# Shaping a minibinder against a Selenomonas SIS domain protein

The target is an SIS domain-containing protein from Selenomonas sp.

Target sequence: MLHASVIDFYAYDQNADIALMAMFNLLQIGRPAILHTAMNSQIAQAQYSDKSHLAIIISRTGENRRLIRTAQILKTRHIPIVLLSVAKDAPLTRYADEFLYIANTIEYLDYGGTVFSVGARYVMDVLFSILLSRDYERIEKNYAEFESYIGRLHENDRRIW

Starting minibinder: SRRQRLAREAIRYVEEGDREKVQYYNQLAAYEVYKIPDPRARDRIIAALALGYAFYVILGDKERGLKFLRRALKKIEEYEQ

Backbone model:
């Protein structure tokens, strides 16, 4: 799961916005991610996926038929699936290799969609934290190389003047 | 405070080995921390909570999970003083 080369997001509406923010964070630590929001594009993304990819599905209820169809394709291709959802026993949940429960509170029942968005964002930050912690030595090495390149660049800029 | 109480509950349930309760109280603590208006304090606390969740709930590392959850609690206490 955590060794995947590419992260493929499968989400609609505001859940796609959560995925987009996660893609930005993943880019900053050199982790490629893909998001498509059209149904046919998501089917193609799943169809052409391979075991170097990890699928992350974000679905509040776990009942979205388009995401269920996509999950079925991912399973036939043996792609690992992480699901973010409030529903432990929904149709989509049985396809998940890893289920990340999004907590909801009685105090936010009137704000159900809003609470889900906050929780899903938080759990994406948890996943990001794992990837960052695992890649710490690589990130430190790349930063040291970056500092070396910056040093040579400053030296060359002085010569131009 | 509610933030402190929720963080303490998450820590207690790590010690008791109740993974689902840790998931629950860690997330509720994060929801309360997101209400903090100071983005620097908020982001530091969220990072500690997220690492505590990540190490214990996902990676099964109790010692590192506790370390980061206790760090999160300490940062909440410092902010609220």
């Amino acid at each position: 799961m955590l060794h995947a080369s590419v992260i493929d997001f499968y989400a609609y509406d505001q859940n796609a916005d959560i995925a987009l923010m996660a893609m930005f964070n993943l880019l900053q630590i050199g982790r490629p991610a893909i998001l498509h929001t059209a149904m046919n594009s998501q089917i193609a993304q799943a169809q052409y996926s391979d075991k170097s990819h990890l699928a992350i599905i974000i679905s509040r209820t776990g009942e979205n038929r388009r995401l269920i169809r996509t999950a079925q394709i991912l399973k036939t291709r043996h792609i690992p699936i992480v699901l973010l959802s409030v529903a432990k026993d929904a149709p989509l949940t049985r396809y998940a290799d890893e289920f990340l429960y999004i907590a909801n509170t009685i105090e936010y029942l009137d704000y159900g969609g809003t609470v889900f968005s906050v929780g899903a964002r938080y759990v994406m930050d948890v996943l990001f934290s794992i990837l960052l912690s695992r890649d710490y030595e690589r990130i430190e090495k790349n930063y040291a190389e970056f500092e070396s390149y910056i040093g040579r660049l400053h030296e060359n800029d002085r010569r131009i003047w | 405070s509610r933030r402190q109480r929720l963080a303490r509950e998450a820590i207690r349930y790590v010690e008791e080995g109740d993974r689902e309760k840790v998931q629950y109280y860690n997330q509720l603590a994060a929801y309360e921390v997101y209400k903090i208006p100071d983005p620097r304090a908020r982001d530091r606390i969220i990072a500690a909570l997220a690492l505590g969740y990540a190490f214990y709930v996902i990676l099964g590392d109790k010692e590192r999970g506790l370390k980061f959850l206790r760090r999160a609690l300490k940062k909440i206490e410092e902010y609220e003083q």

All structures and outcomes here are computed rather than measured, with each effect judged by comparing predicted interfaces.

## Surface positions across the binder

What happens with A48S in helix 3 and K67R in helix 4?

Result: The variant ranks level with its parent, the starting design, which stays in place. Neither position holds a steady contact with the target before or after, so these mild replacements seem to have little to gain or lose.

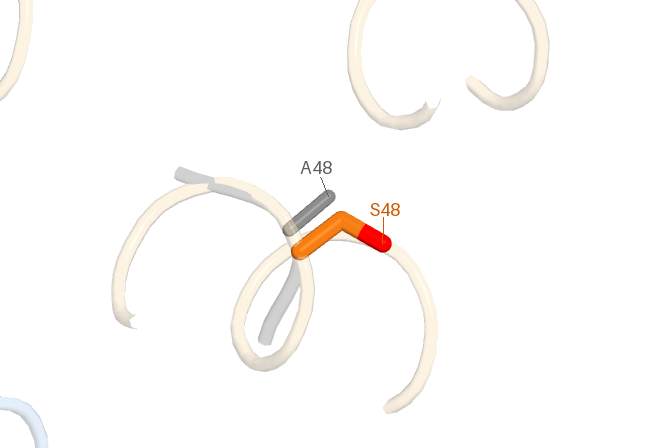
A48S, with no target residue near enough to draw; close-ups show old side chains in gray, new ones in orange and target residues in blue. In every panel, a dashed line is a polar contact in that particular model; a bond that most other predictions lack is treated as absent in the text.

How does the binder respond to R2V in helix 1 and A54V in helix 3?

Result: It ranks far worse, and the model cannot place it reliably. In the parent, R2 forms a salt bridge with target E107, and A54 rests against target I130. Valine cannot supply the charge at the first site and may crowd the second.

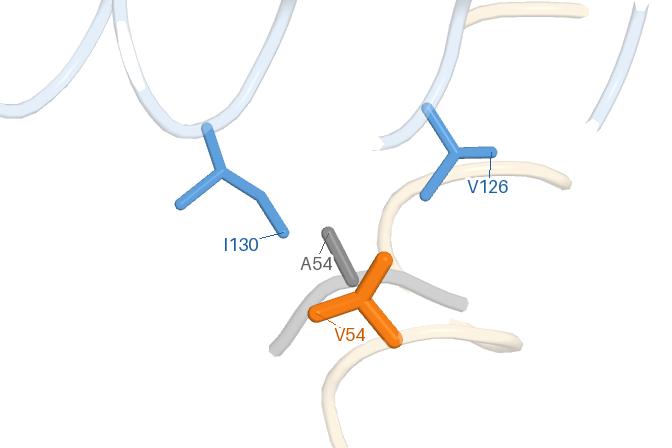
A54V beside target V126 and I130.

What about N26Y and E32M, both in helix 2?

Result: This pair ranks far worse, with no dependable binding arrangement. The parent's N26 packs against target Y122 and hydrogen bonds to it, while E32 only grazes target Y108. A bulky ring may not fit where the small amide sits, though E32M could contribute.

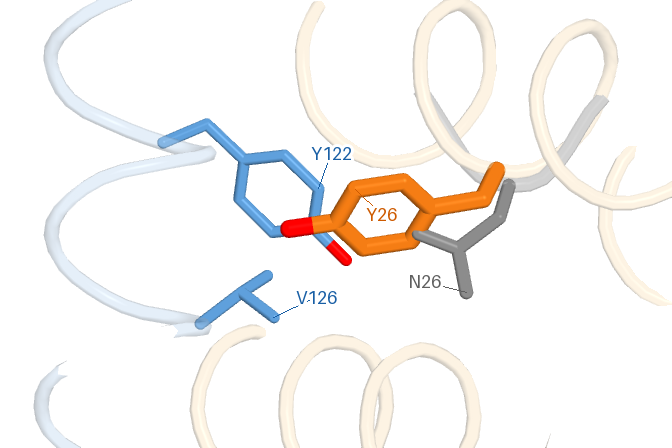
N26Y laid onto the parent's pose, with target Y122 and V126.

## Helices 2 and 3 along the target's strand and helix

Where do Q27W and K35A, in helix 2, leave the design?

Result: It ranks worse. The parent's Q27 hydrogen bonds to the backbone of target Y101 and A103 and packs against I102, A103 and Y122. Tryptophan keeps the A103 bond and reaches target V118 and G119, but gives up the Y101 bond. The binder shifts, and its Y31 loses both its own bond to A103 and its packing on V118 and G119, suggesting that the new ring displaces a neighbor. K35A removes only a faint touch on target Y108.

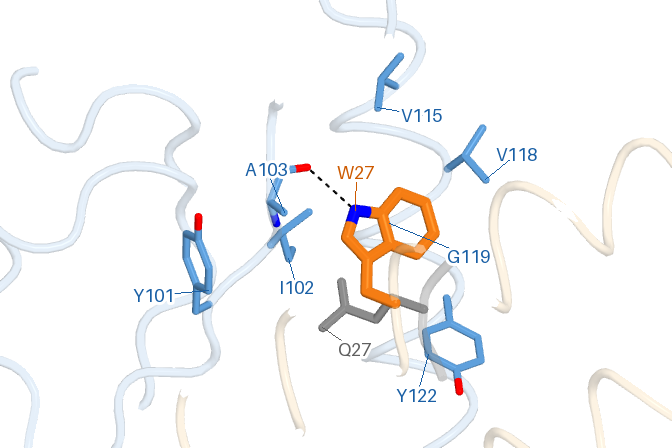
Q27W among target Y101, I102, A103, V118, G119 and Y122.

How does helix 3 take L49F together with A54E?

Result: The variant ranks far worse, and its docking is uncertain. In the parent, L49 hydrogen bonds to target Y122 through its backbone, a bond that does not call for a larger side chain. Glutamate at 54 would bring a charge against the nonpolar target I130, a plausible cost, although the two replacements cannot be separated.

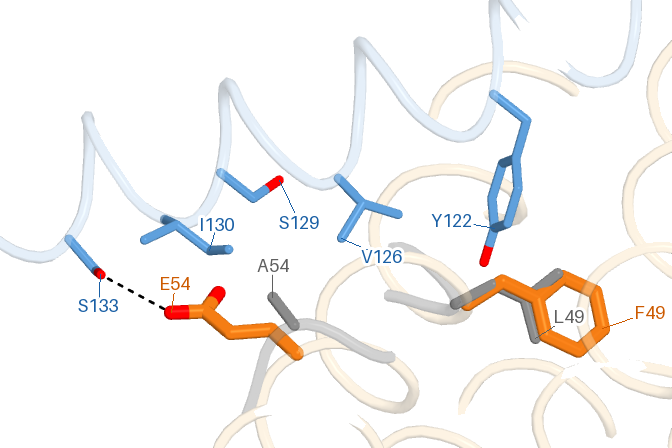
A54E and L49F near target Y122, V126, S129, I130 and S133.

What follows from R19M and E20L at the start of helix 2?

Result: The design ranks worse. The salt bridge from binder E20 to target K88 dwindles to a slight touch from leucine, and methionine loses R19's marginal contact with target E98. Both target partners are charged, so nonpolar side chains probably offer them little.

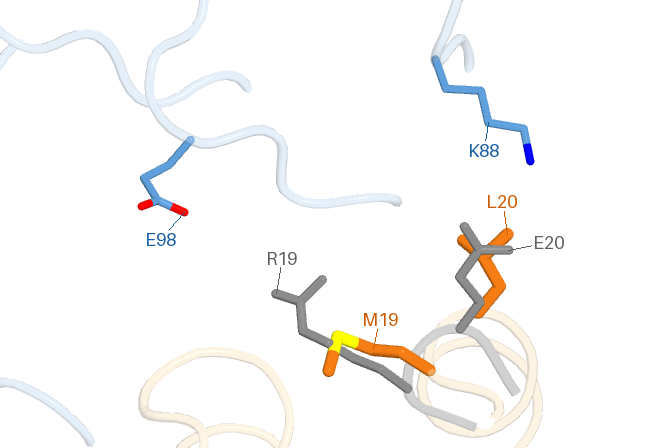
E20L and R19M with target K88 and E98.

And if helix 2 carries E20R and Q27E?

Result: The variant ranks far worse, without a trustworthy pose. Arginine would put a positive charge opposite target K88, formerly the partner of E20. Glutamate has nearly the shape of Q27 but lacks its amide hydrogens, so it cannot donate a bond to the target backbone at Y101 or A103. Either change could be responsible.

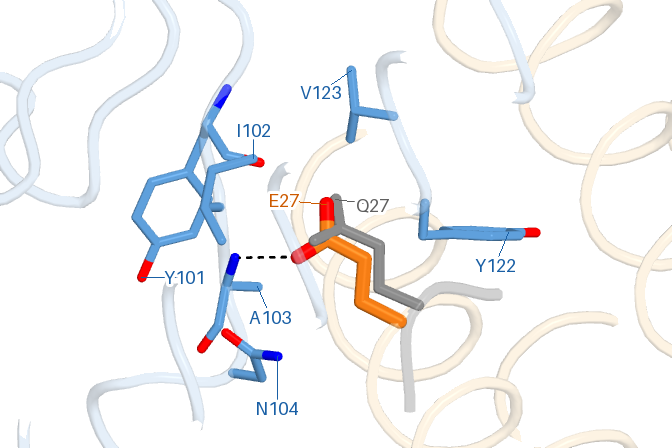
Q27E beside target Y101, I102, A103 and Y122.

What comes of Q27R in helix 2 with I58A in helix 3?

Result: Together they rank far worse, and the prediction settles on no clear complex. Arginine can donate hydrogen bonds, but it is longer than Q27 and charged, and may not suit the same backbone site. Alanine is probably too short to preserve I58's packing against target L100 and I130.

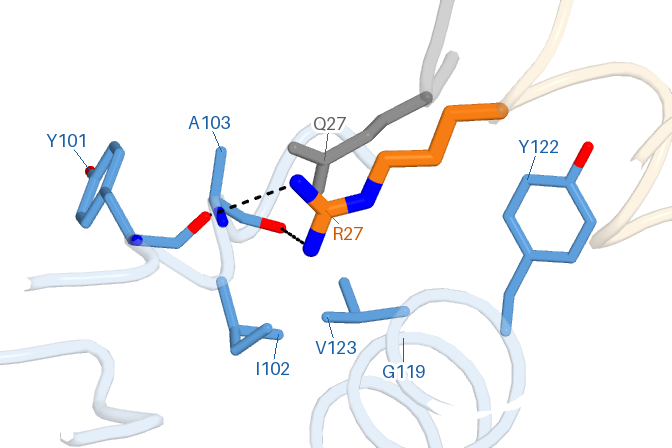
Q27R near target Y101, I102, A103, G119 and Y122.

## Helices 3 and 4 and the edges of the interface

How does A50I in helix 3 fare alongside K67R in helix 4?

Result: This variant ranks far better and becomes the parent. Like alanine, I50 packs against target Y122 and V126 and bonds to Y122 through its backbone, but it also reaches D125 and F146. Binder R67 now forms a salt bridge with target E140. Binder A47 gains packing on target F146 and E147, and binder R44 on E147, while binder I46 leaves target Y122 and binder L51 leaves target S129.

Isoleucine appears to fill spare room and help seat the binder against the target's helix around F146. K67R made no difference when paired with A48S, which points toward A50I, but the new salt bridge may share the credit.

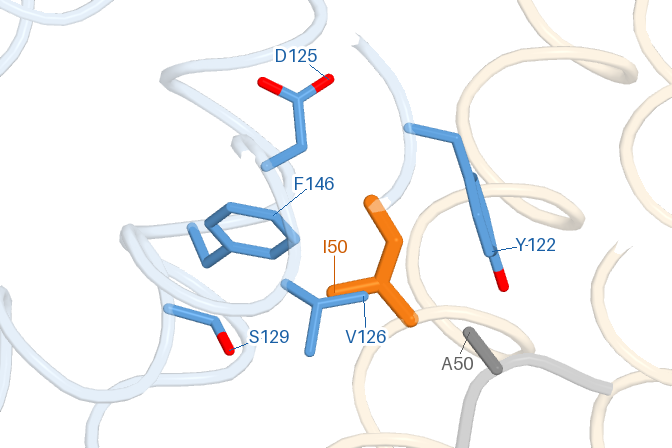
A50I among target Y122, D125, V126, S129 and F146.

On this parent, what do R2I in helix 1 and R42A in helix 3 do?

Result: They rank far worse. I2 cannot replace the salt bridge from R2 to target E107, and A42 drops a glancing contact with target H154. Binder Y31 also loses its bond and packing with target A103, and binder Y24 leaves target T105. Along with the R2V variant, this suggests that the charge pair helps hold the binder against this target loop.

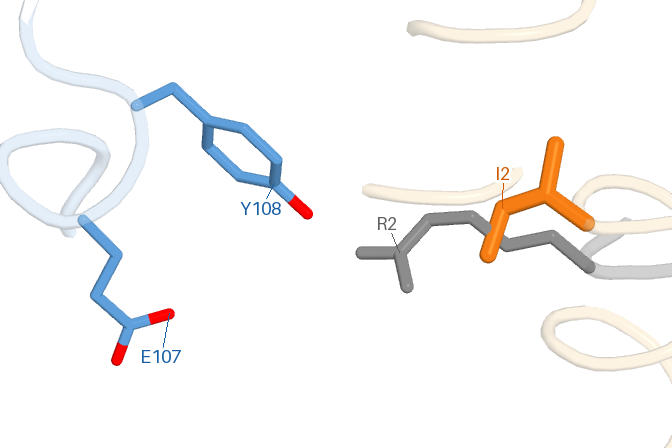
R2I with target E107 and Y108.

What is the effect of Q27G in helix 2 plus R42N in helix 3?

Result: The design ranks far worse and cannot be docked with confidence. Glycine removes the side chain that bonds to the backbone of target Y101 and A103, and it tends to destabilize helices. That seems a likelier cause than altering R42, which only brushes target H154.

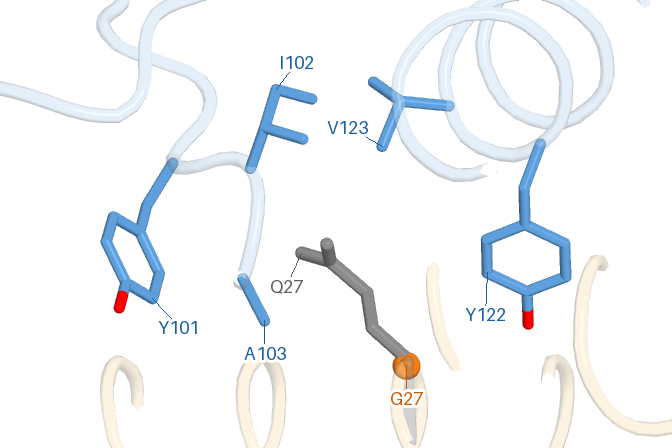
Q27G laid onto the parent's pose, with target Y101, I102, A103 and Y122.

Do D43N in helix 3 and R71M in helix 4 change the ranking?

Result: It stays about the same, and the parent is kept. N43 skims target G151 and H154 much as aspartate does, though it no longer touches I150. M71 packs on target Y143 as arginine does, so a long nonpolar stretch may suffice there. Binder A47 adds packing and binder A48 a backbone bond to Y143, without a clear benefit.

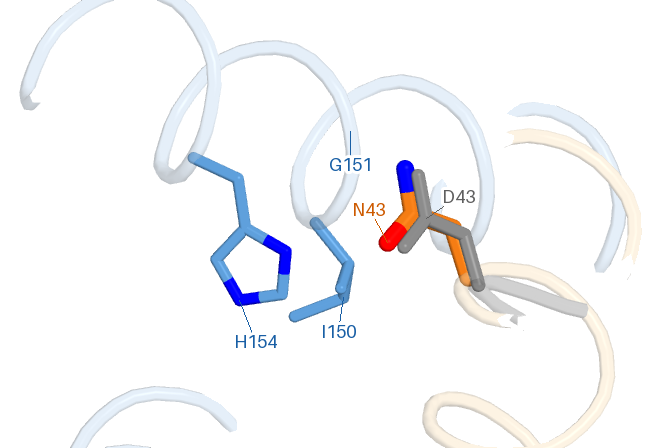
D43N near target I150, G151 and H154.

How do Q23F in helix 2 and I50V in helix 3 compare with the parent?

Result: They rank far worse, leaving the binder's position in doubt. The parent's Q23 packs on target Y101, where a rigid ring may not fit. Valine could lose some of I50's reach toward target D125 and F146. Yet the starting design docks with the still smaller alanine, so shortening alone is an incomplete explanation.

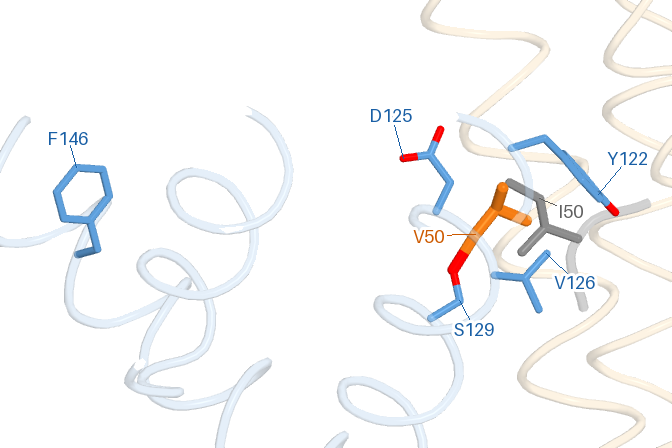
I50V beside target Y122, D125, V126, S129 and F146.

What happens when helix 3 takes D43F and A54R?

Result: The variant ranks far worse. R54 keeps the packing on target I130 and adds hydrogen bonds to target S133 and the backbone of S129, while F43 loses aspartate's light contacts. Elsewhere, packing disappears between binder N26 and target Y122, binder R44 and target E147, and binder A47 and target F146. The long arginine may win local bonds at the expense of the overall fit, consistent with a preference for a small residue at 54.

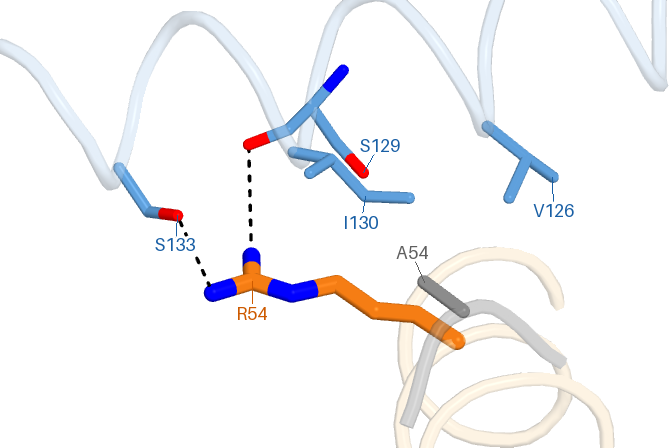
A54R with target V126, S129, I130 and S133.

What do R67Y and F68L bring to helix 4?

Result: The pair ranks far worse, and no reliable pose emerges. Tyrosine cannot reproduce the salt bridge from R67 to target E140. Leucine offers less flat surface than F68, which lies against target E140 and Y143. Both losses would fall on the same patch, and their shares are unknown.

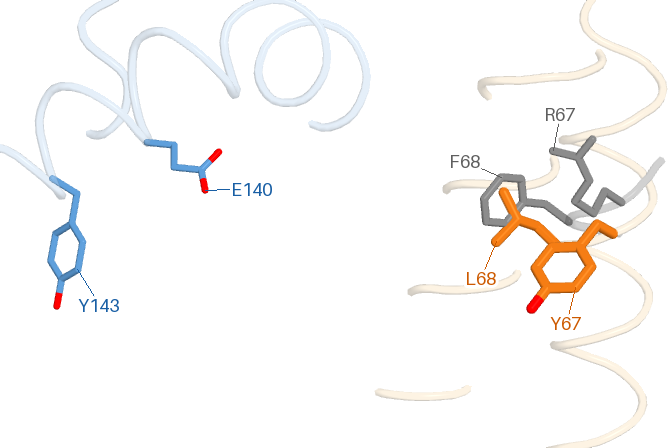
F68L and R67Y beside target E140 and Y143.

Where does L51F in helix 3, with K75L in helix 4, place the design?

Result: It ranks better and takes over as the parent. F51 retains leucine's packing on target I139 and Y143 and extends to S129 and F146. Binder A47 gains packing on target Y143, binder R71 hydrogen bonds to it, and binder L59 meets target I139, although binder Y24 loses target T105. L75 gives up lysine's faint contact with Y143. The ring filling a largely hydrophobic space is the likelier source of the gain, but it is not tested alone.

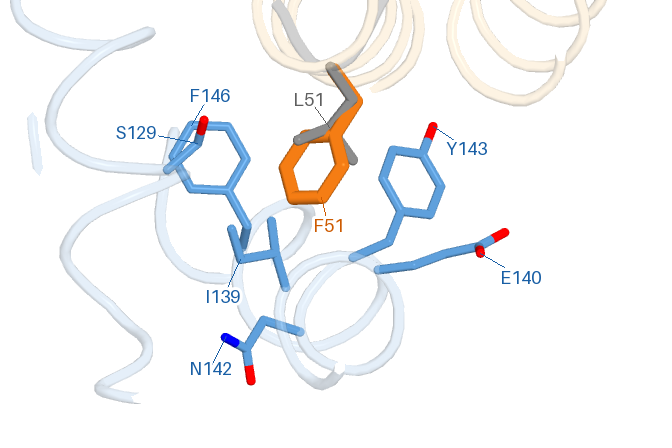
L51F among target S129, I139, Y143 and F146.

How does the design handle N26F in helix 2 and I58F in helix 3?

Result: It ranks far worse, with no convincing placement on the target. Phenylalanine cannot make N26's hydrogen bond to target Y122, and it may be too broad for I58's place against target L100 and I130. The earlier N26Y and I58A variants also rank far worse, suggesting that both sites are particular about fit.

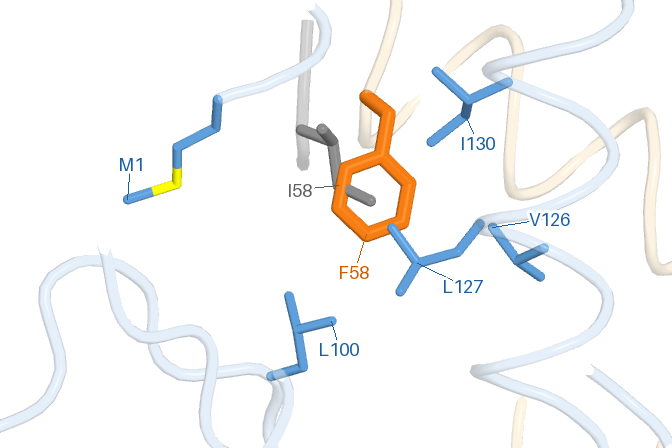
I58F near target M1, L100, V126, L127 and I130.

## The whole interface

The best design carries A50I, L51F, K67R and K75L. It ranks far better than the start, and its interface is predicted with confidence.

Final sequence: SRRQRLAREAIRYVEEGDREKVQYYNQLAAYEVYKIPDPRARDRIIAALIFGYAFYVILGDKERGLRFLRRALKLIEEYEQ

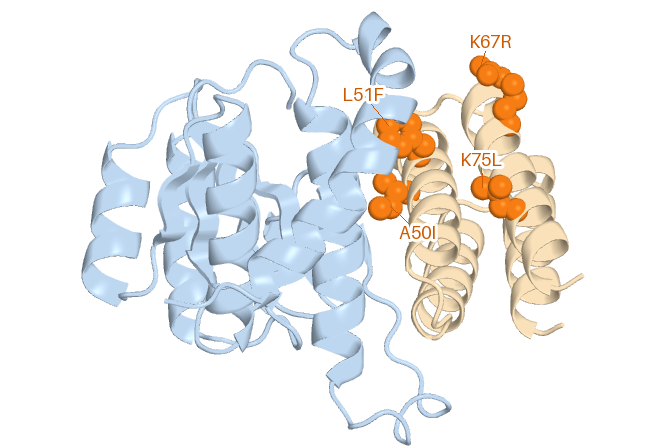
The final complex, with the target in pale blue, the binder in pale orange and side chains that differ from the start as orange spheres.

## What this target wants from a binder

Because every variant combines replacements, preferences at single positions are inferences. The predictions favor a hydrophobic center on binder helix 3: isoleucine at 50 against target Y122, V126 and F146, phenylalanine at 51 against target I139, Y143 and F146, a small alanine at 54 against target I130, and isoleucine at 58 against target L100 and I130. Binder F68 extends this surface onto target Y143.

On helix 2, they favor precise hydrogen bonding: N26 to target Y122, Q27 to the backbone of target Y101 and A103, and Y31 to the backbone of target A103. Around the rim, they favor complementary charges, with binder R2 facing target E107, binder E20 facing target K88 and binder R67 facing target E140.

The changes to avoid, by these predictions, are rings at binder position 26, replacing Q27, enlarging A54, shrinking or enlarging I58, and removing or reversing those rim charges. Added bulk appears to help only where the target leaves room and the surrounding contacts largely survive.